# An isoleucine and its acidic neighbours: a minibinder for a SixA family protein

An isoleucine in a helical stretch of the target was the landmark of this site. It shared the surface with a methionine, a proline in a nearby loop, and an aspartate and glutamate that followed each other along another helix. The target was a SixA phosphatase family protein from an unclassified Sulfitobacter, possibly a single domain of it, and the binder was a 71-residue miniprotein.

Target sequence: MKRLILMRHAKSDWSGEALIDHDRTLNDRGRANAPALGNWLRDQAFVPDEVLCSSAVRTQETLAGLNLPGGIKTTITRKLYLASLDQILSLLQRATGNSVLVLGHNPGVGMCADEILATAPDHPQFIGFPTGATLVADFDQDMWSLVGWGKGHPAAFVVPRDLSL

Starting binder: MTKKEKEQKKKERVRAKLIENLRKVYPGLSDRDVERFHRAANVADLFIVAFRILEKNGLLGHMPEVFRNVL

All structures and binding outcomes here were computed, and none was checked by experiment. A script chose the changes, and each candidate was built from and compared with the incumbent, the best design up to that point.

In the starting model, the binder's helix 2 presented Arg32 and Arg36 to the region around target Asp114. Helix 3 ran past target Ile127, Met111 and Glu115, and the loop between the two binder helices met target Pro124.

## Helix 3 at Glu115 and Ile127

Candidate 1 carried p.Lys56Leu. Binder Lys56, in helix 3, had formed a salt bridge with target Glu115. Predicted binding was greatly reduced, and the starting design remained the incumbent. The variant could not be placed on the target with confidence, so its contacts were unknown. Leucine keeps some of lysine's hydrocarbon bulk but none of its charge, which suggested that the pairing with Glu115 mattered.

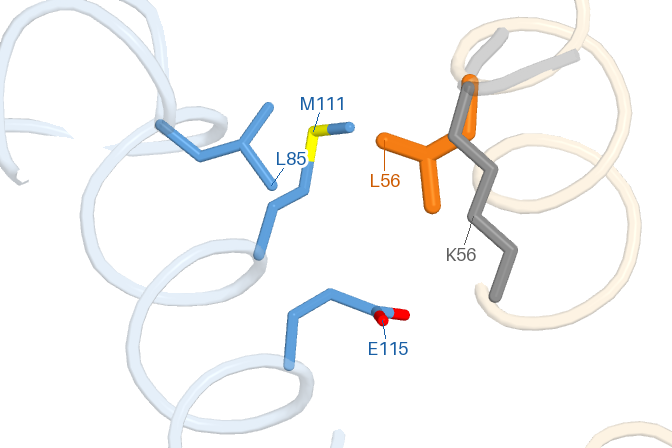
The p.Lys56Leu change beside target Leu85, Met111 and Glu115, with the old side chain gray, the new one orange and target residues blue. Dashes in these pictures mark polar contacts in a single prediction; the text goes by what most predictions agree on, which may be fewer bonds.

Candidate 2 made the change p.Asp45Glu, also in helix 3, where the aspartate had rested against target Ile127. It underperformed in silico by a wide margin and was dropped. No reliable bound arrangement emerged. Glutamate has the same charge and is just one methylene longer, so the position seemed sensitive to the reach or shape of its side chain.

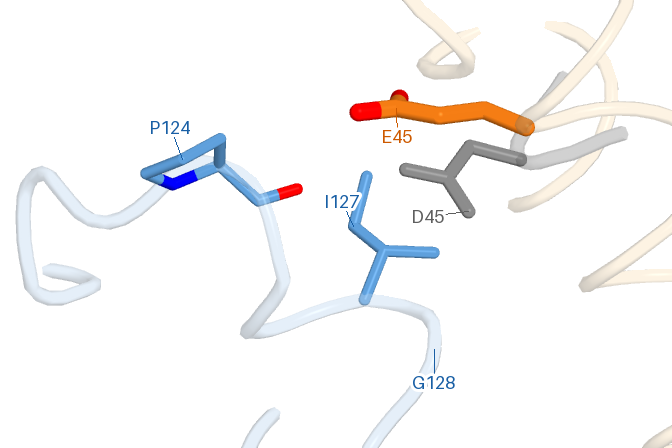
The p.Asp45Glu change with target Pro124, Ile127 and Gly128.

## Helices 1 and 4

In candidate 3, p.Glu20Lys reversed a charge on binder helix 1, at a residue with no persistent contact with the target. The change was predicted to diminish binding and was not kept. The model left the binder's placement uncertain. No lost contact accounted for this, although a charge reversal can disturb interactions within a small protein.

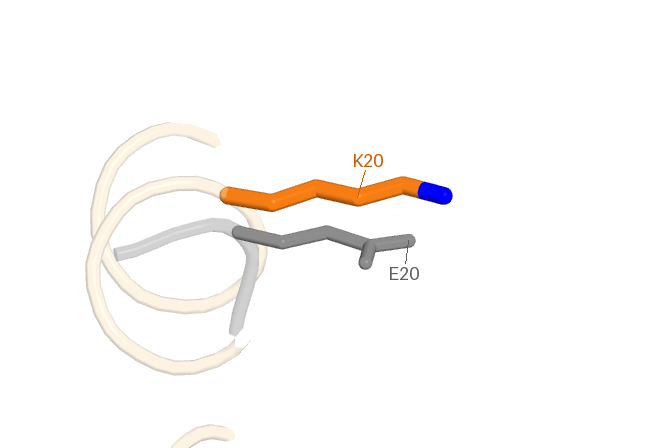
The p.Glu20Lys change, with no target residue near enough to draw.

Candidate 4 introduced p.Pro64Val in helix 4, where the proline had likewise made no lasting contact with the target. Predicted binding was improved, and this candidate became the incumbent. Val64 did not engage the target either, leaving the gain unexplained by contacts. Valine restores the backbone amide hydrogen that proline lacks and permits different backbone angles, so it may have let helix 4 settle better against the rest of the binder.

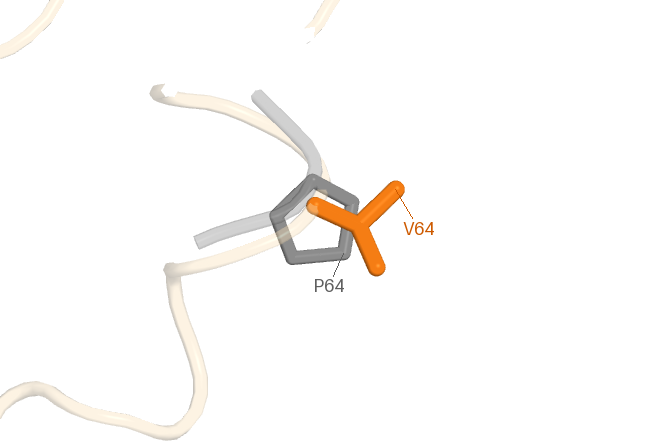
The p.Pro64Val change, too far from the target for any of its residues to appear.

## The residues facing Asp114, Glu115 and Ile127

Candidate 5 tested p.Arg52Lys on the Val64 background. From helix 3, binder Arg52 had lain against target Gly110 and Met111, formed a salt bridge with Asp114 and donated a hydrogen bond to the backbone of Ile127. The substitution was predicted to diminish binding severely, and the incumbent stood. The resulting complex was too uncertain to interpret. Positive charge alone was evidently insufficient. Arginine's longer side chain ends in a flat guanidinium group that donates hydrogen bonds in several directions, and lysine probably could not span the same partners.

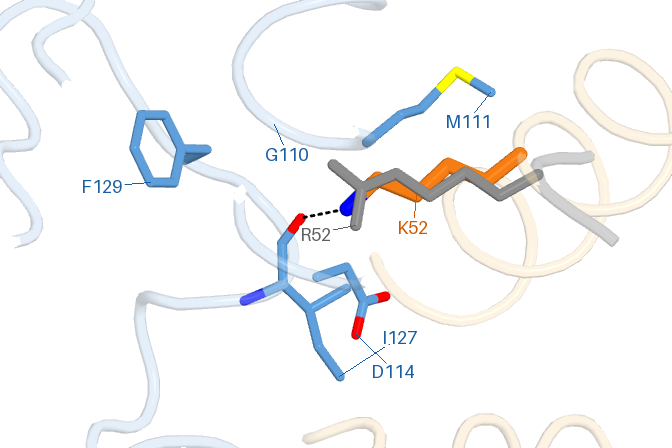
The p.Arg52Lys change among target Gly110, Met111, Asp114, Ile127 and Phe129.

Candidate 6 combined p.Ala40Gly/p.Arg52Trp. Ala40, in the binder loop before helix 3, had only grazed target Ile127, while Arg52 had bridged the Gly110, Met111 and Asp114 surface to the Ile127 backbone. The pair fell far short of the incumbent in silico and was discarded. It gave no trustworthy binding mode. Tryptophan is flat and can donate a hydrogen bond, but it is bulky and uncharged, and a poor fit would agree with the lysine result. Glycine might also have loosened the loop, and the two effects could not be separated.

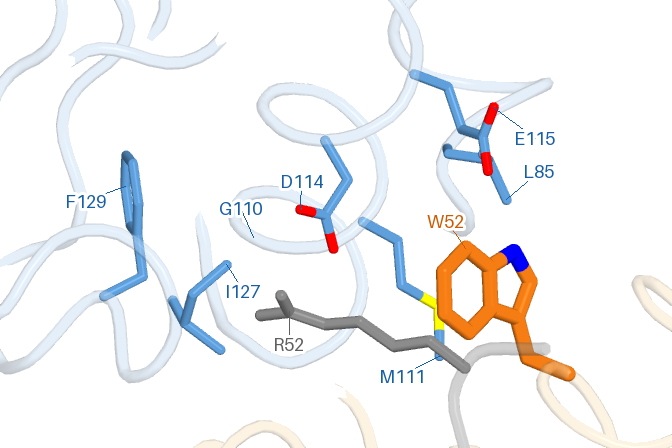
The p.Arg52Trp change with target Leu85, Gly110, Met111, Asp114, Glu115, Ile127 and Phe129.

Candidate 7 replaced two charged residues with neutral amides, p.Arg39Gln/p.Asp45Asn. Binder Arg39, in helix 2, had leaned on target Ala120, and Asp45 on Ile127. Predicted binding was sharply reduced, so neither change went forward. The model did not settle on a dependable complex. Asparagine is close to aspartate in size, which raised the possibility that position 45 needed its charge as well as its shape. The shorter side chain at position 39 could equally have been responsible.

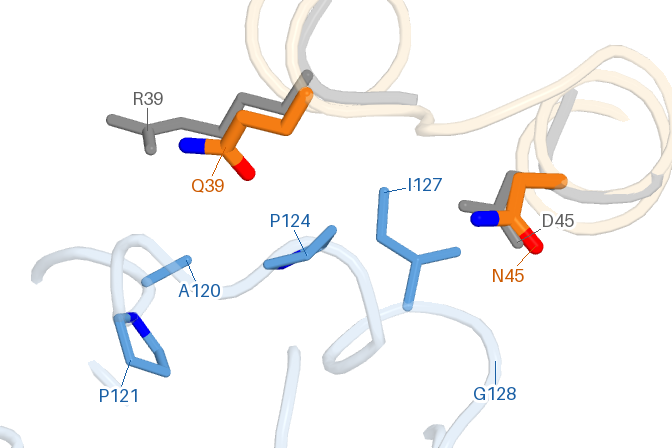
The p.Arg39Gln/p.Asp45Asn changes with target Ala120, Pro121, Pro124, Ile127 and Gly128.

In candidate 8 the change was p.Arg32Asn, in helix 2. In the incumbent, this arginine had hydrogen-bonded to the backbone of target Asp114 and Leu117. The candidate underperformed heavily in silico and was set aside. Its position on the target was unresolved. Backbone carbonyls where a helix gives way to a loop are good partners for a guanidinium group, and asparagine, although a donor too, was probably too short to reach them.

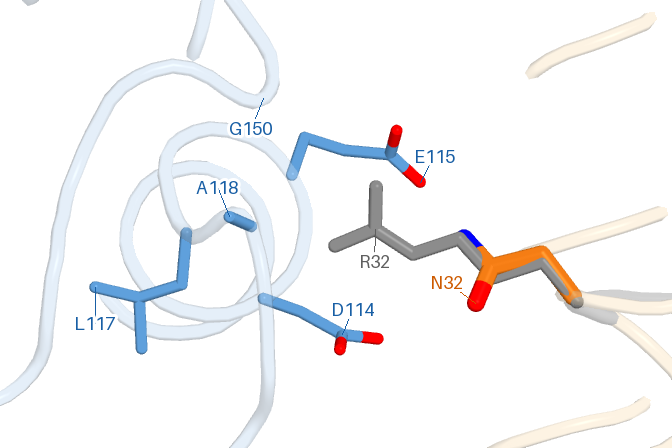
The p.Arg32Asn change near target Asp114, Glu115, Leu117, Ala118 and Gly150.

Candidate 9 carried p.Arg36Tyr, one turn further along helix 2. Binder Arg36 had formed salt bridges with target Asp114 and Glu115, while also lying against Asp114 and hydrogen-bonding to its backbone. A large loss of binding was predicted, and the incumbent was retained. No credible pose was obtained. Tyrosine offers a hydroxyl but no positive charge, so the adjacent carboxylates had probably lost a partner able to serve them both.

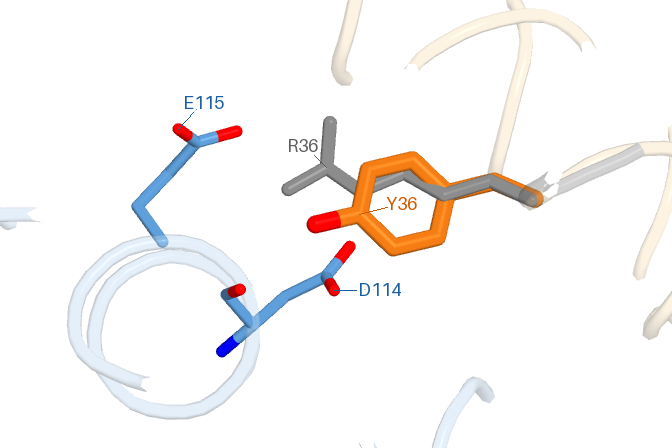
The p.Arg36Tyr variant laid onto the earlier design's pose, beside target Asp114 and Glu115.

Candidate 10 paired that substitution with a loop change, p.Arg36Tyr/p.Ala41Asn. Arg36 had held the acidic pair, and binder Ala41 had sat against target Pro124. Predicted binding was again greatly reduced, and both changes were rejected. The binding geometry remained uncertain. Since Tyr36 alone had caused a large loss, the result showed only that Asn41 did not rescue it.

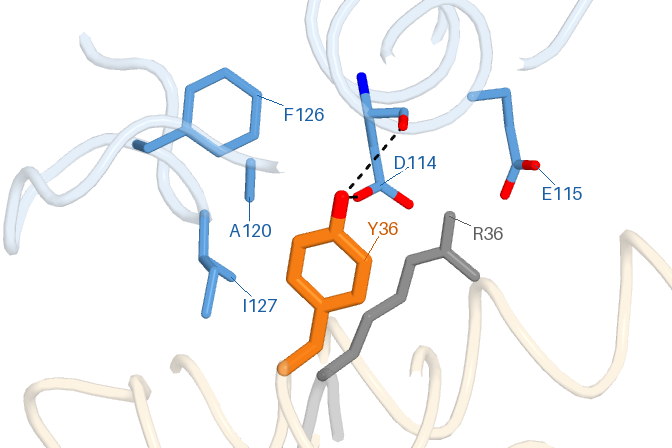
The p.Arg36Tyr change in the double variant, with target Asp114, Glu115, Ala120, Phe126 and Ile127.

Candidate 11 was p.Lys56Ala, at the binder lysine that both touched target Glu115 and formed a salt bridge with it. This was predicted to diminish binding strongly, leaving the incumbent in place. The variant had no well-defined position on the target. A small nonpolar side chain had now fared as poorly as the larger leucine, making the missing positive charge the likeliest shared cause.

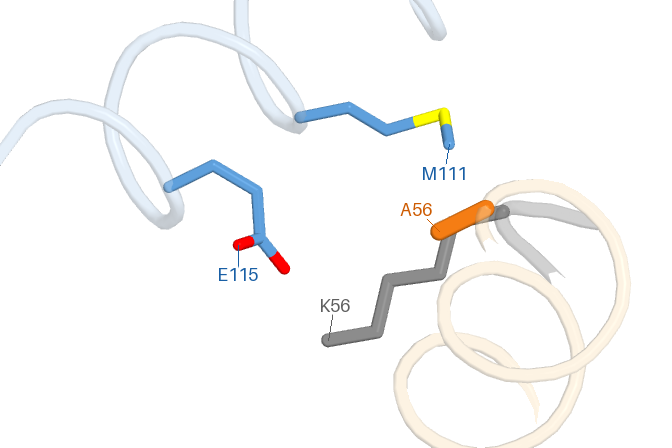
The p.Lys56Ala change next to target Met111 and Glu115.

Candidate 12 introduced p.Asp45Trp where the binder's aspartate met target Ile127. In silico it underperformed badly, and it was not adopted. No convincing complex was found. An aromatic ring might seem a natural neighbour for isoleucine, but both glutamate and tryptophan had now been unfavorable here, as had asparagine in a double change. The position appeared to suit a short carboxylate, perhaps because space was tight or because aspartate helped to organize this part of helix 3.

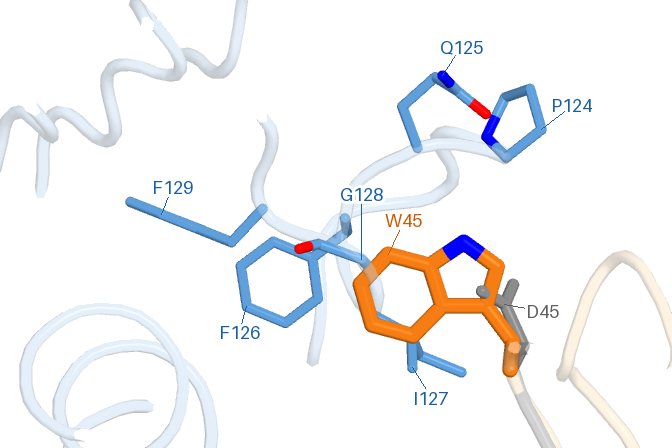
The p.Asp45Trp variant laid onto the earlier design's pose, with target Pro124, Gln125, Phe126, Ile127, Gly128 and Phe129.

## The Met111 edge

Candidate 13 made the change p.Glu55Phe. Binder Glu55, in helix 3, had rested on the side of target Met111. Predicted binding was greatly improved, and the design with Phe55 and Val64 took over as the incumbent. Phe55 lay against the same methionine, so the partner was unchanged while the chemistry differed. Methionine's nonpolar, polarizable side chain suits an aromatic ring much better than a carboxylate, which is costly to shield from water. Removing a negative charge from a face that approached Asp114 and Glu115 may also have helped.

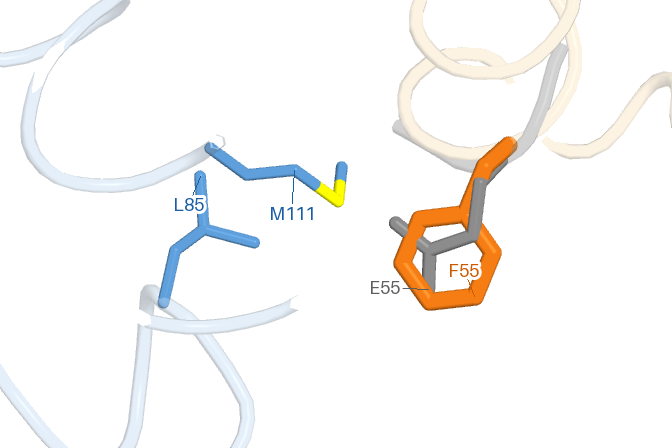
The p.Glu55Phe change beside target Leu85 and Met111.

Candidate 14 combined p.Leu18Phe/p.Phe55Leu. Leu18, in binder helix 1, had no regular contact with the target, and Phe55 had covered target Met111. The candidate outperformed the incumbent in silico and replaced it, carrying Phe18, Leu55 and Val64 forward. Leu55 still touched Met111, and Phe18 stayed clear of the target. Elsewhere, binder Arg52 lost its salt bridge with target Asp114, and binder Asp33 came close to the like-charged target Glu115.

Neither shift would ordinarily be favorable, so the contacts did not explain the gain. Leucine may have fitted the methionine better, or Phe18 may have improved packing within the binder, but neither change was tested alone. The result did suggest that position 55 needed nonpolar character more than an aromatic ring, and that Arg52 contributed more than its salt bridge.

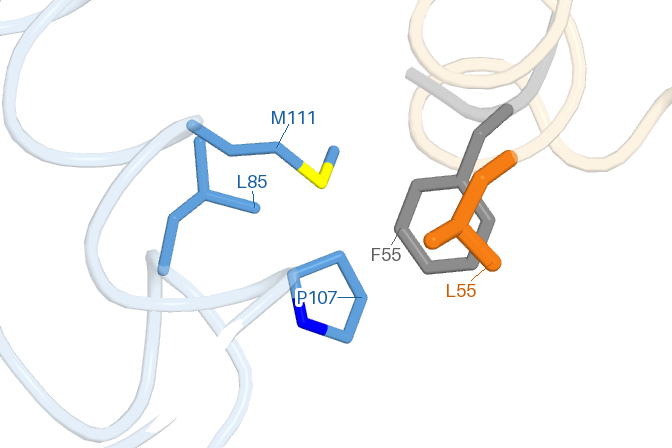
The p.Phe55Leu change with target Leu85, Pro107 and Met111.

## The Ile127 patch and the surrounding scaffold

Candidate 15 carried p.Asn21Arg/p.His62Lys, in binder helix 1 and the loop before helix 4. Neither original residue had a sustained contact with the target. Predicted binding was essentially unchanged, and the incumbent stayed. The new side chains also remained unengaged. Extra positive charge seemed to offer little when it was not placed against the target's acidic residues.

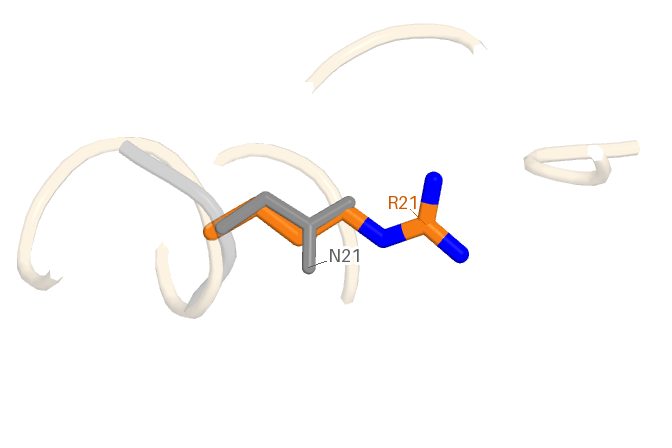
The p.Asn21Arg change, with no target residue within drawing distance.

Candidate 16 tested p.Ile48Ser in helix 3, where the binder's isoleucine had packed against target Ile127. The change was predicted to diminish binding substantially and was not retained. Ser48 made no stable contact with the target, and the effects spread: binder Asp45 lost Ile127, and Ala41 lost Pro124. Binder Arg36 now touched Ile127, while Asp33 moved away from Glu115, but these shifts did not compensate. A small polar side chain could not replace the branched hydrocarbon, which had probably both covered Ile127 and kept the neighbouring binder residues seated.

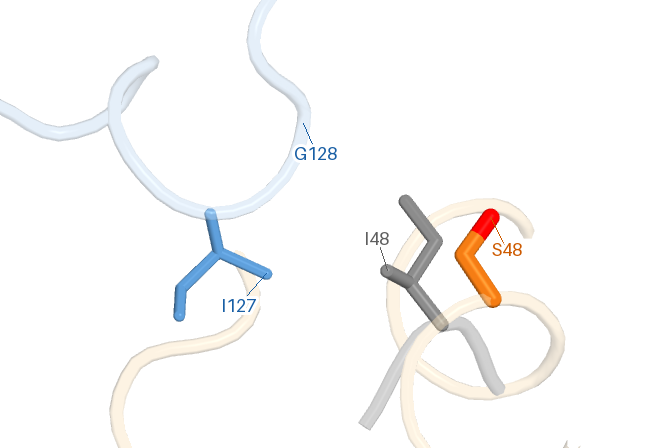
The p.Ile48Ser change facing target Ile127 and Gly128.

Candidate 17 was p.Glu7Ala, early in binder helix 1, at a position that had not engaged the target. It performed on a par with the incumbent in silico and was not taken up. Ala7 formed no lasting contact either. Alanine is well suited to helices, and the lost charge apparently had no part in the interface.

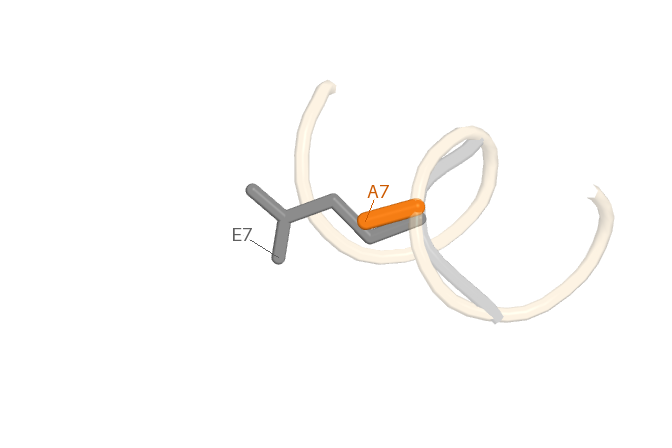
The p.Glu7Ala change, with no target residue close enough to show.

Candidate 18 reversed a charge on the same helix with p.Lys10Glu. The lysine had made no consistent contact with the target. Predicted binding stayed about level, so the incumbent was kept. Glu10 also lay outside the interface. Compared with the loss at position 20, this suggested that the effect of a remote charge reversal depended on its local setting.

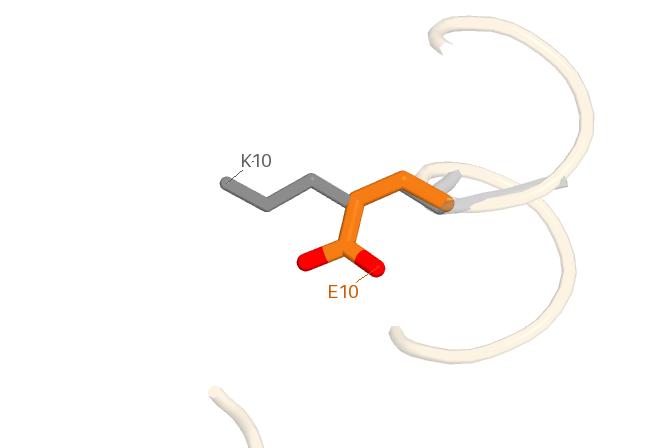
The p.Lys10Glu change, out of range of any target residue.

Candidate 19 introduced p.Tyr26Asp in the binder loop after helix 1, where the tyrosine had no enduring target contact. The change was predicted neither to boost nor to diminish binding appreciably, and it was left out. Asp26 gained no partner on the target. The modelled interface apparently did not depend on an aromatic ring in this loop.

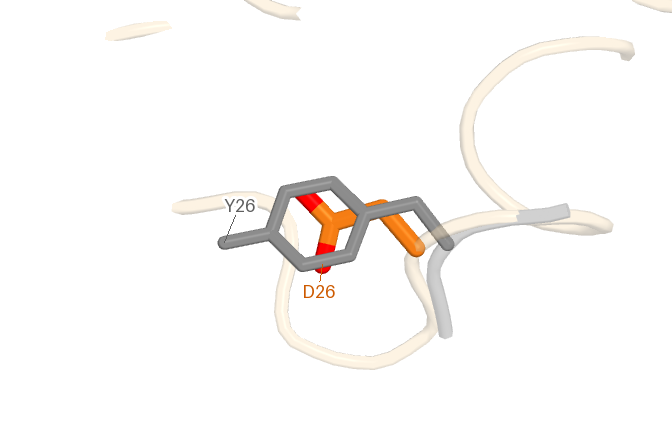
The p.Tyr26Asp change, with no target residue nearby to draw.

## What the site asked of a binder

The best design overall was candidate 14, which differed from the start by p.Leu18Phe/p.Glu55Leu/p.Pro64Val. Its interface was modelled with confidence, and its predicted binding was greatly improved over the starting design.

Final binder: MTKKEKEQKKKERVRAKFIENLRKVYPGLSDRDVERFHRAANVADLFIVAFRILLKNGLLGHMVEVFRNVL

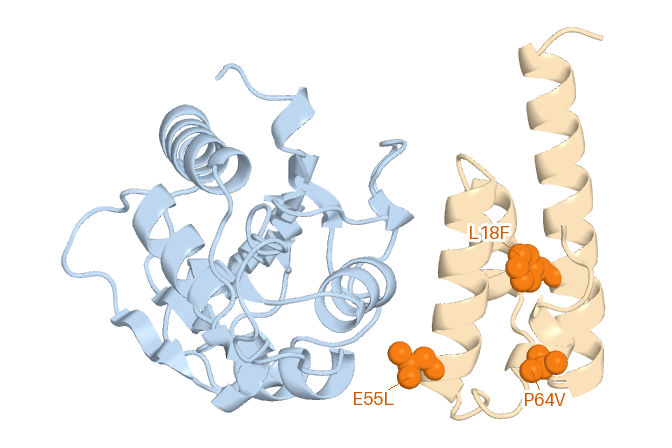
The whole final complex, with the target pale blue, the binder pale orange and the side chains that differ from the start as orange spheres.

The predictions favored long, positively charged side chains around the target's acidic pair. Binder Arg36 paired with Asp114 and Glu115, Lys56 with Glu115, and Arg32 reached the backbone of Asp114 and Leu117. Position 52 favored arginine specifically, lying over Gly110 and Met111 and hydrogen-bonding to the Ile127 backbone.

They also favored nonpolar cover for the target's hydrophobic residues: leucine or phenylalanine at binder position 55 against Met111, and isoleucine at position 48 against Ile127, with the short Asp45 alongside. Binder Val49 on Ile127, Ala41 on Pro124 and Arg39 on Ala120 completed the interface, although none was varied alone. Away from the target, Val64 was preferred to proline, while Phe18 was supported only in combination with Leu55.

The models argued against removing the positive charges at positions 32, 36 and 56, exchanging Arg52 even for lysine, enlarging Asp45, putting a small polar residue at position 48, or leaving a carboxylate against Met111. Most other changes outside the interface made little predicted difference, but lysine at position 20 was disfavored.